A glutamate on a helix, with a nanobody loop gathered around it, is the landmark of the site we are looking at. It belongs to our target, a YlxR domain-containing protein from Bacillota. Nothing here has been measured: every structure and every change in binding is a computed prediction.

Here is the target: MKKIPMRMCVVTRERYPKMELLRIVKTSDGIVVDKTGKVNGHGCYIKRDIEVLNKARKNKILNRIFECDIDESIYEEIEKNID

And here is the starting nanobody: EVQLVESGGGVVQPGGSLRLSCAASGFTFSDYSMYWYRQAAGIERELIAYIASAGTTYYVDSVKGRFTISRDNSENTMYLQMNSLRAEDTGLYYCARALYPYVVHPPSASSFDHWGQGTLVTVSS

In silico complex, binder last:
Amino acid sequence: MKKIPMRMCVVTRERYPKMELLRIVKTSDGIVVDKTGKVNGHGCYIKRDIEVLNKARKNKILNRIFECDIDESIYEEIEKNID
Amino acid sequence: EVQLVESGGGVVQPGGSLRLSCAASGFTFSDYSMYWYRQAAGIERELIAYIASAGTTYYVDSVKGRFTISRDNSENTMYLQMNSLRAEDTGLYYCARALYPYVVHPPSASSFDHWGQGTLVTVSS
């Protein structure tokens, strides 16, 4: 039996198939919308859903996770990768 | 090999316009964020704008509303439309590529391994 990788969305706190999530990683070279799954660093997952992203924006969830200010351009780029 | 070639610089009067180009080769252009930096004499290079791989744009406050960054992935080219130019905009303009795909916000100029030769913009009164 093949097992689909599951990860927890940091906003909903529920587990989803990895393909339903976007991985966001803070590196020393910037914040990455990691489409490869191979970027080194501690990342988080957000469900590919505009309402979930808006909740992350409103509640500053990424600011807490990455311990820094999150520029609006980062949210805009994540939003463009949901579809 | 990665190559970046800037063009479009010149001498203009204050209030004038210029359009810079950055022709890219040697990598999958559409996967990378691209950046414009400028360098005035005696000063370190400074970020002025970037355009991320999915098209999100960012501008520093000093150029916001006057400069427009864009990209044409079919031509592997990034552009900078500069309007309402000021004497303070004088400098050598460089394009740069992010270190790896899908980086959104750059940390600093020291994080780039690939720069063009630069194109000179002179705004003279």

We number each chain sequentially, without an antibody scheme, and that glutamate is E77. The binder's CDR2 hydrogen-bonds to it through S53, A54 and T56, while Y50 and Y58 reach the target's S73 and D71. In CDR3, Y102 and V104 pair their backbones with the target's strand at V33 and I31, and L99 and Y100 lie against its loop residue D29. Each variant is built on the current lead and compared with it.

We begin with P106F in CDR3, which is predicted to be harmful. The proline has no lasting contact with the target, yet with phenylalanine the complex cannot be placed reliably. Contacts don't explain this, though proline's rigid ring may help shape the loop.

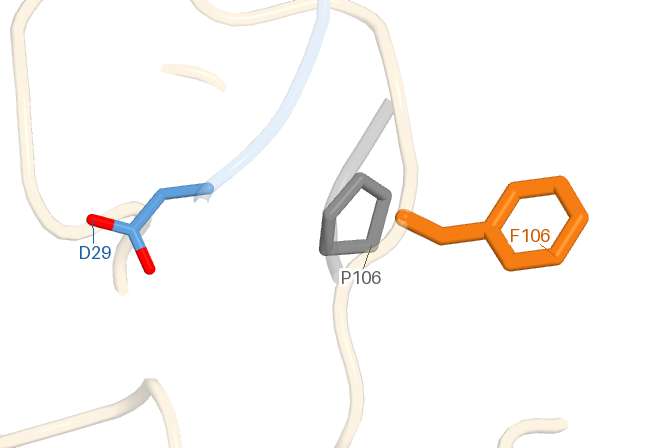
P106F near the target's D29, with the old side chain gray, the new one orange and target residues blue. The close-ups each come from a single predicted structure, whose polar contacts are dashed; some don't hold up in repeat predictions, and the text doesn't count them.

With T56R in CDR2, computed binding goes down. The threonine nestles against the target's S73, E76 and E77 and hydrogen-bonds to E77; the arginine variant finds no dependable fit. A positive charge looks attractive beside glutamates, but this side chain is probably too long for the space.

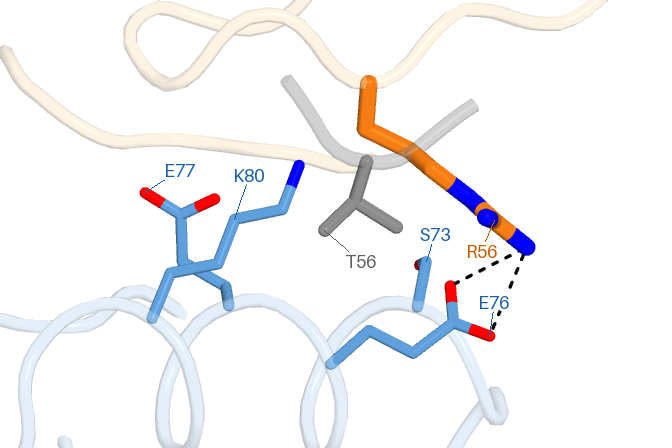
T56R beside the target's S73, E76, E77 and K80.

Next come T56S, Y58K and V103L together, and predicted binding is improved. Serine keeps hydrogen bonds to the target's E77, and lysine adds a salt bridge to its D71. In CDR3, leucine rests against the target's D29, G30 and V32, which the shorter valine only grazed. Any of these could contribute, and all three pass into the current lead.

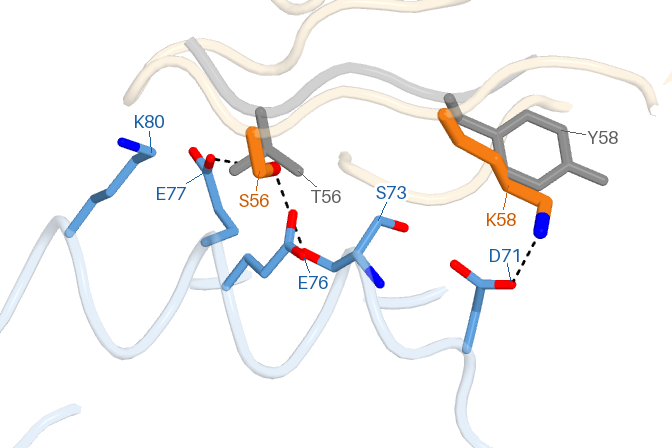
T56S and Y58K with the target's D71, S73, E76 and E77.

The variant carrying K58R, L99R and L103S is predicted to bind far worse. It replaces the lysine paired with the target's D71 and both leucines lying against its D29, and no credible complex emerges. Losing that nonpolar cover is a plausible cause, though we cannot separate the mutations.

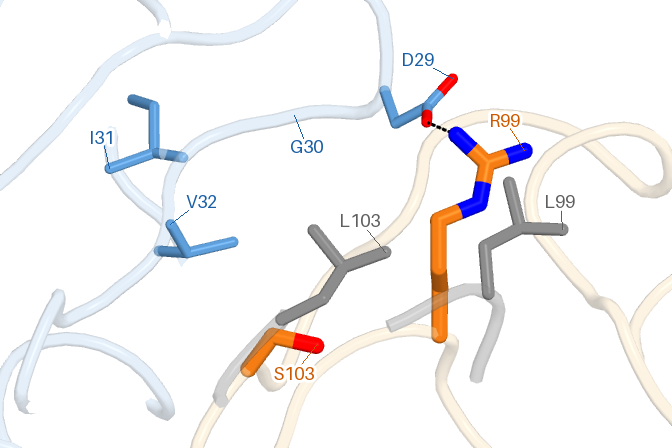
L103S and L99R by the target's D29, G30, I31 and V32.

V104Y with P106Y underperforms badly in silico. The valine pairs its backbone with the target's I31 and touches I74 and E77, while the proline just brushes D29. With two tyrosines the binder's placement is uncertain, perhaps because a large ring cannot fit where valine sits between strand and helix.

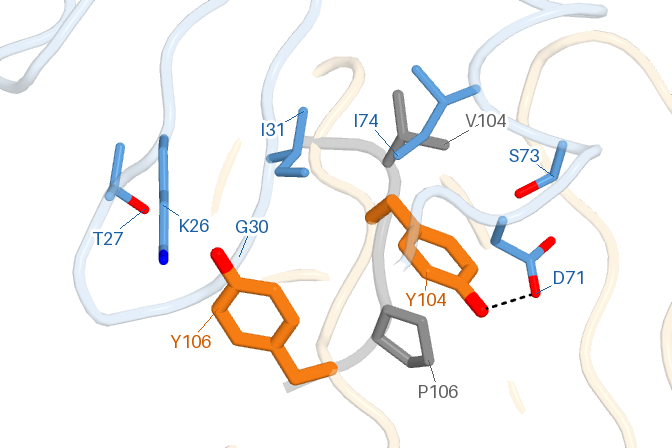
V104Y and P106Y amid target residues including K26, I31 and I74.

Now take S56A with P106F: computed binding goes up. Alanine gives up serine's side-chain hydrogen bonding but stays against the target's E76 and E77, keeping its backbone bond to E77, and the binder's G55 gains such a bond too. F106 makes no persistent contact. P106F alone was predicted harmful in the starting design, so either alanine outweighs it or its effect depends on context. Both mutations are carried forward.

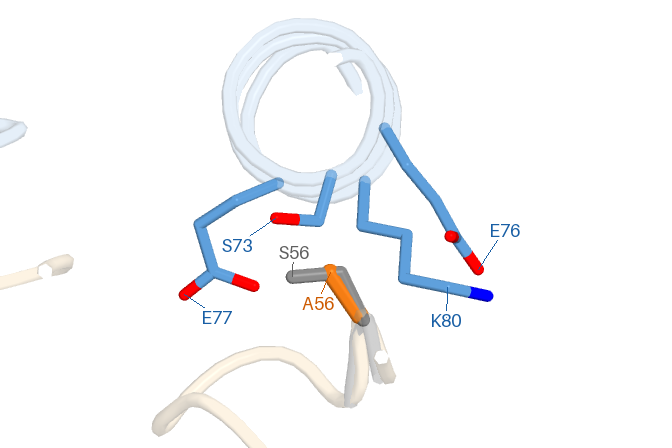
S56A next to the target's S73, E76, E77 and K80.

L103F, on its own, is predicted to be very harmful. Leucine lies against the target's D29, G30 and V32, whereas phenylalanine leaves the binder without a convincing position. Both are hydrophobic, so the likely problem is the size and stiffness of the ring.

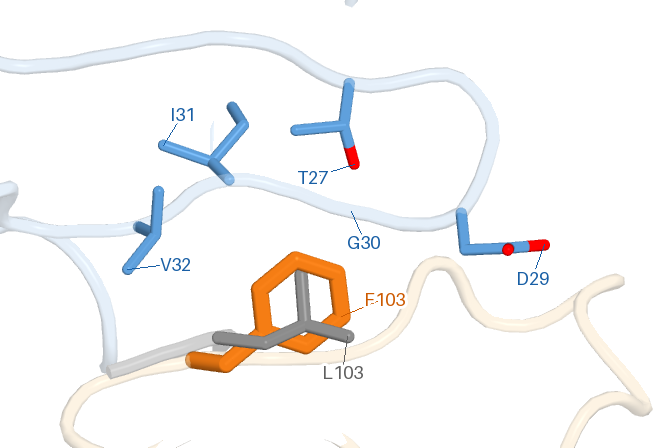
L103F with the target's T27, D29, G30, I31 and V32.

When S53R is paired with F106N, predicted binding is sharply reduced. The serine holds the target's E77 through both backbone and side chain, while the phenylalanine has no regular partner. We get no trustworthy structure for this variant. Arginine may crowd the loop around E77, but asparagine could share the blame.

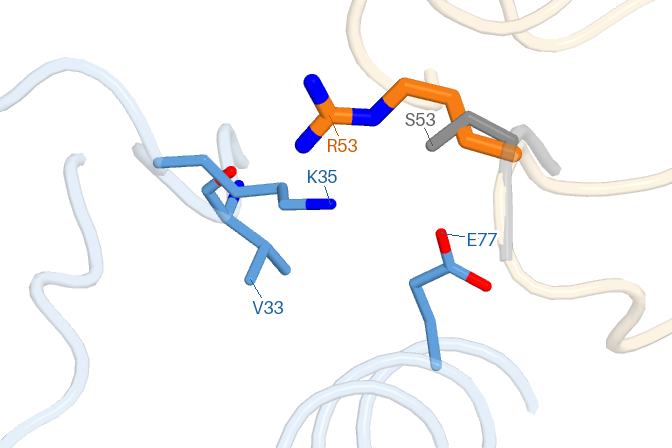
S53R, laid onto the earlier design's pose, with the target's V33, K35 and E77.

G55Y and K58Y, both in CDR2, give a variant that outperforms the current lead in silico and takes its place. Y55 loses glycine's backbone bond to the target's E77 and only skims the helix; Y58 still touches D71, without the salt bridge. The gains appear in CDR3, where F106 now settles against the target's K26 and D29 and pairs its backbone with D29. Meanwhile the binder's Y100 lets go of D29, and its V104 of E77. The benefit may therefore be indirect, through a shift in how CDR3 sits.

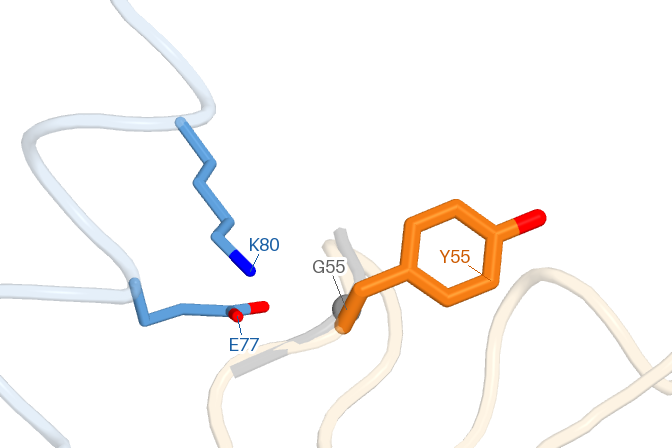
G55Y near the target's E77 and K80.

After F106H, computed binding goes down steeply. Phenylalanine spans the target's K26, D29, G30 and I31, and histidine maintains none of those contacts. The binder's S53 also loses its backbone bond to E77, although Y100 and V104 recover their earlier partners. A smaller, more polar ring seems unable to hold this patch.

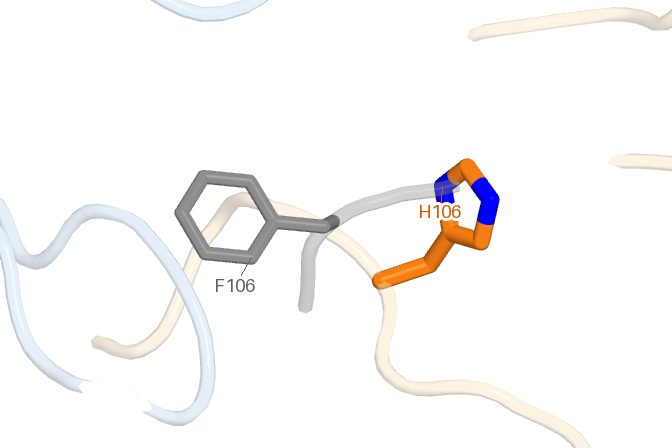
F106H, with the old binder laid onto the new pose and no target residue close enough to draw.

Combining Y50T, L99A and F106I is predicted to be strongly harmful. The original residues supply a hydrogen bond to the target's S73, contact with its D29, and the ring over the K26 patch. Every replacement is smaller, and no clear binding arrangement remains, possibly because too much contact surface goes at once.

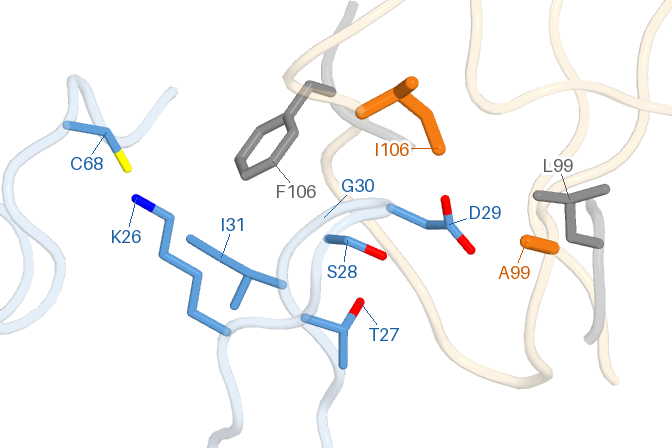
F106I and L99A with the target's K26 through I31 and C68.

With F106R alone, the nanobody is predicted to bind much worse. We might expect arginine to pair with the target's D29, but it merely grazes D71. Phenylalanine's contacts and backbone bond disappear, as does the backbone bond from the binder's S53 to E77, though V104 regains contact with E77. Charge apparently cannot substitute for the ring's fit.

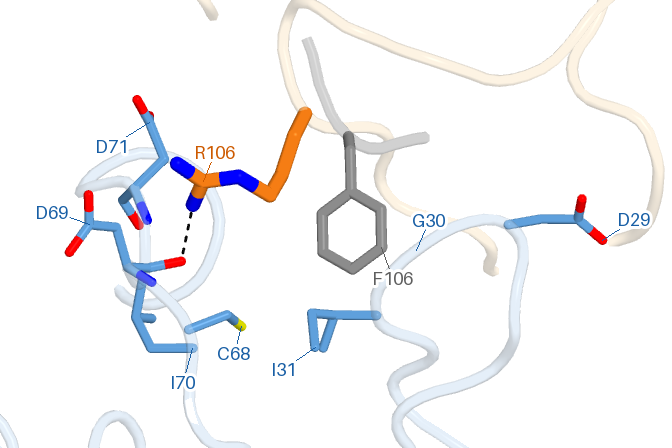
F106R among target residues including D29, I31, C68 and D71.

Back in CDR2, T57N underperforms in silico. Threonine lightly touches the target's S73 and E76, and asparagine holds no stable contact, while the binder's F106 and A109 pick up contacts with S28 and D29 respectively. These changes offer no clear explanation.

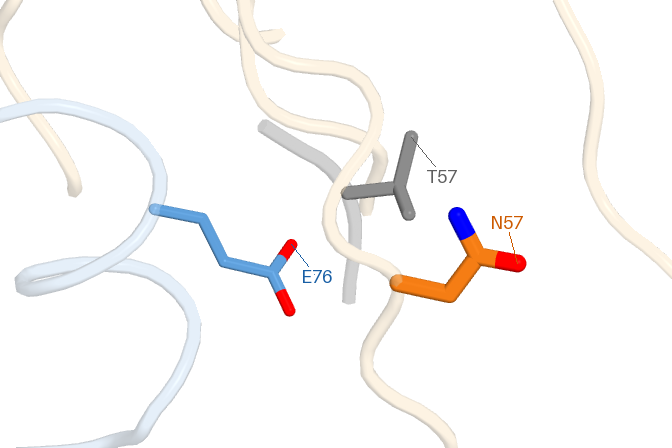
T57N beside the target's E76.

For A54R, A56S and F106V together, predicted binding is greatly reduced. Both alanines sit against the target's E77 and bond to it through their backbones, and phenylalanine covers the K26 patch. The variant has no well-defined docking position. Serine at 56 served in an earlier lead, so suspicion falls more on the bulky arginine or the missing ring.

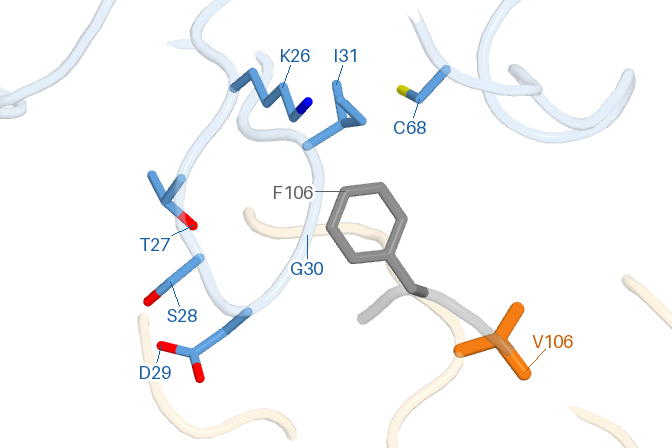
F106V, laid onto the earlier design's pose, with the target's K26 through I31 and C68.

Y55K is predicted to be helpful, and it joins the current lead. Like tyrosine, lysine only skims the target's E76, E77 and K80; farther off, the binder's Y100 regains its hydrogen bond to D29. A positive charge may suit the nearby glutamates, but no salt bridge appears, so this remains an inference.

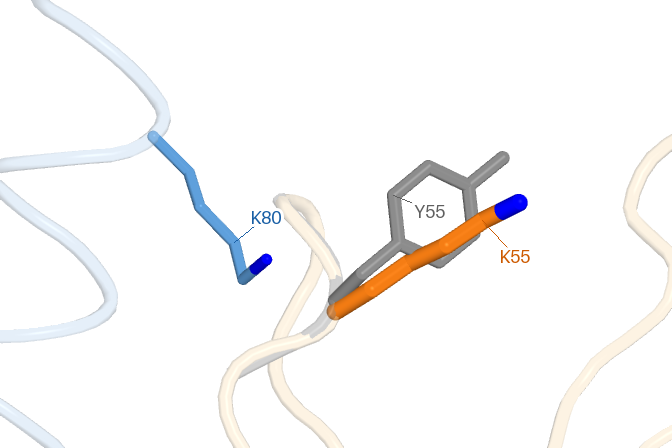
Y55K near the target's K80.

Put A54K together with F106N, and computed binding goes down a long way. The alanine tucked against the target's E77 and the ring over its K26 patch are both replaced, and the complex cannot be modelled with confidence. Crowding in CDR2, lost packing in CDR3, or both could be responsible.

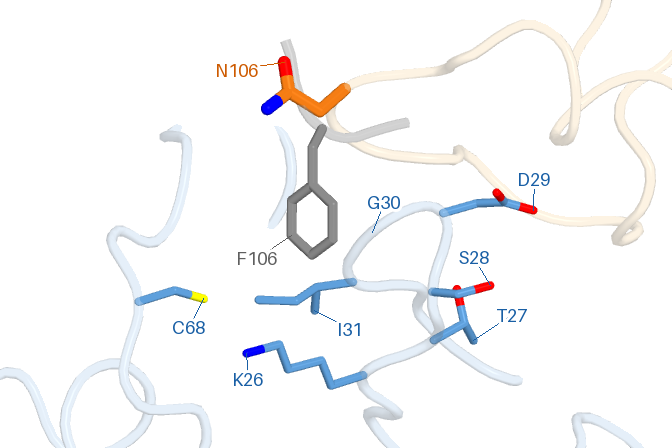
F106N with the target's K26 through I31 and C68.

The pair A54Y and Y58L is predicted to bind far worse. A large ring replaces the alanine at the target's E77, and leucine replaces the tyrosine against its D71. No reliable arrangement results. This again suggests little room at 54, although that position never changes alone.

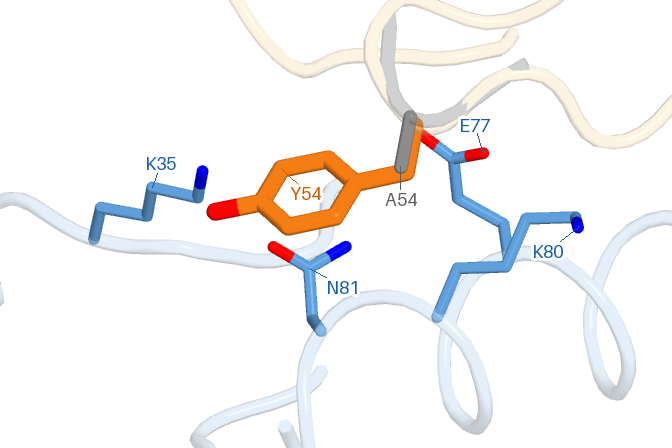
A54Y, laid onto the earlier design's pose, with the target's K35, E77, K80 and N81.

The best design overall is thus the lead that acquired Y55K. It differs from the start by G55K, T56A, V103L and P106F, with position 58 back at tyrosine. It is predicted to bind far better than the start, through a confidently modelled interface.

Here is its sequence: EVQLVESGGGVVQPGGSLRLSCAASGFTFSDYSMYWYRQAAGIERELIAYIASAKATYYVDSVKGRFTISRDNSENTMYLQMNSLRAEDTGLYYCARALYPYLVHFPSASSFDHWGQGTLVTVSS

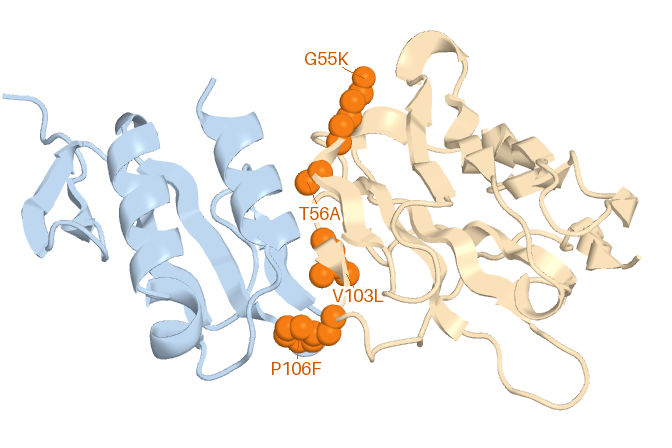
The whole final complex, target pale blue and binder pale orange, with side chains that differ from the start as orange spheres.

So what does this target want? At its helix, the predictions favor small binder residues around E77: A52, S53, A54 and A56, with hydrogen bonds coming from the backbone and the serine hydroxyl. Lysine suits the peripheral position 55, threonine is preferred to asparagine at 57, and tyrosines at 50 and 58 reach the target's S73 and D71.

Along the target's strand and loop, they favor CDR3 side chains that are nonpolar and well matched in size: leucine at 99 and 103, valine at 104 and, in this final setting, phenylalanine at 106. Backbone bonds from 104 and 106 to the target's I31 and D29 support that packing, as do hydrogen bonds from the binder's Y100.

The predictions argue against arginine at 56, phenylalanine at 103, and histidine or arginine at 106. Bulk at 53, 54 or 104 also looks unfavorable, though that evidence comes only from combined mutations. Acidic as this site is, a close fit appears to matter more than added positive charge.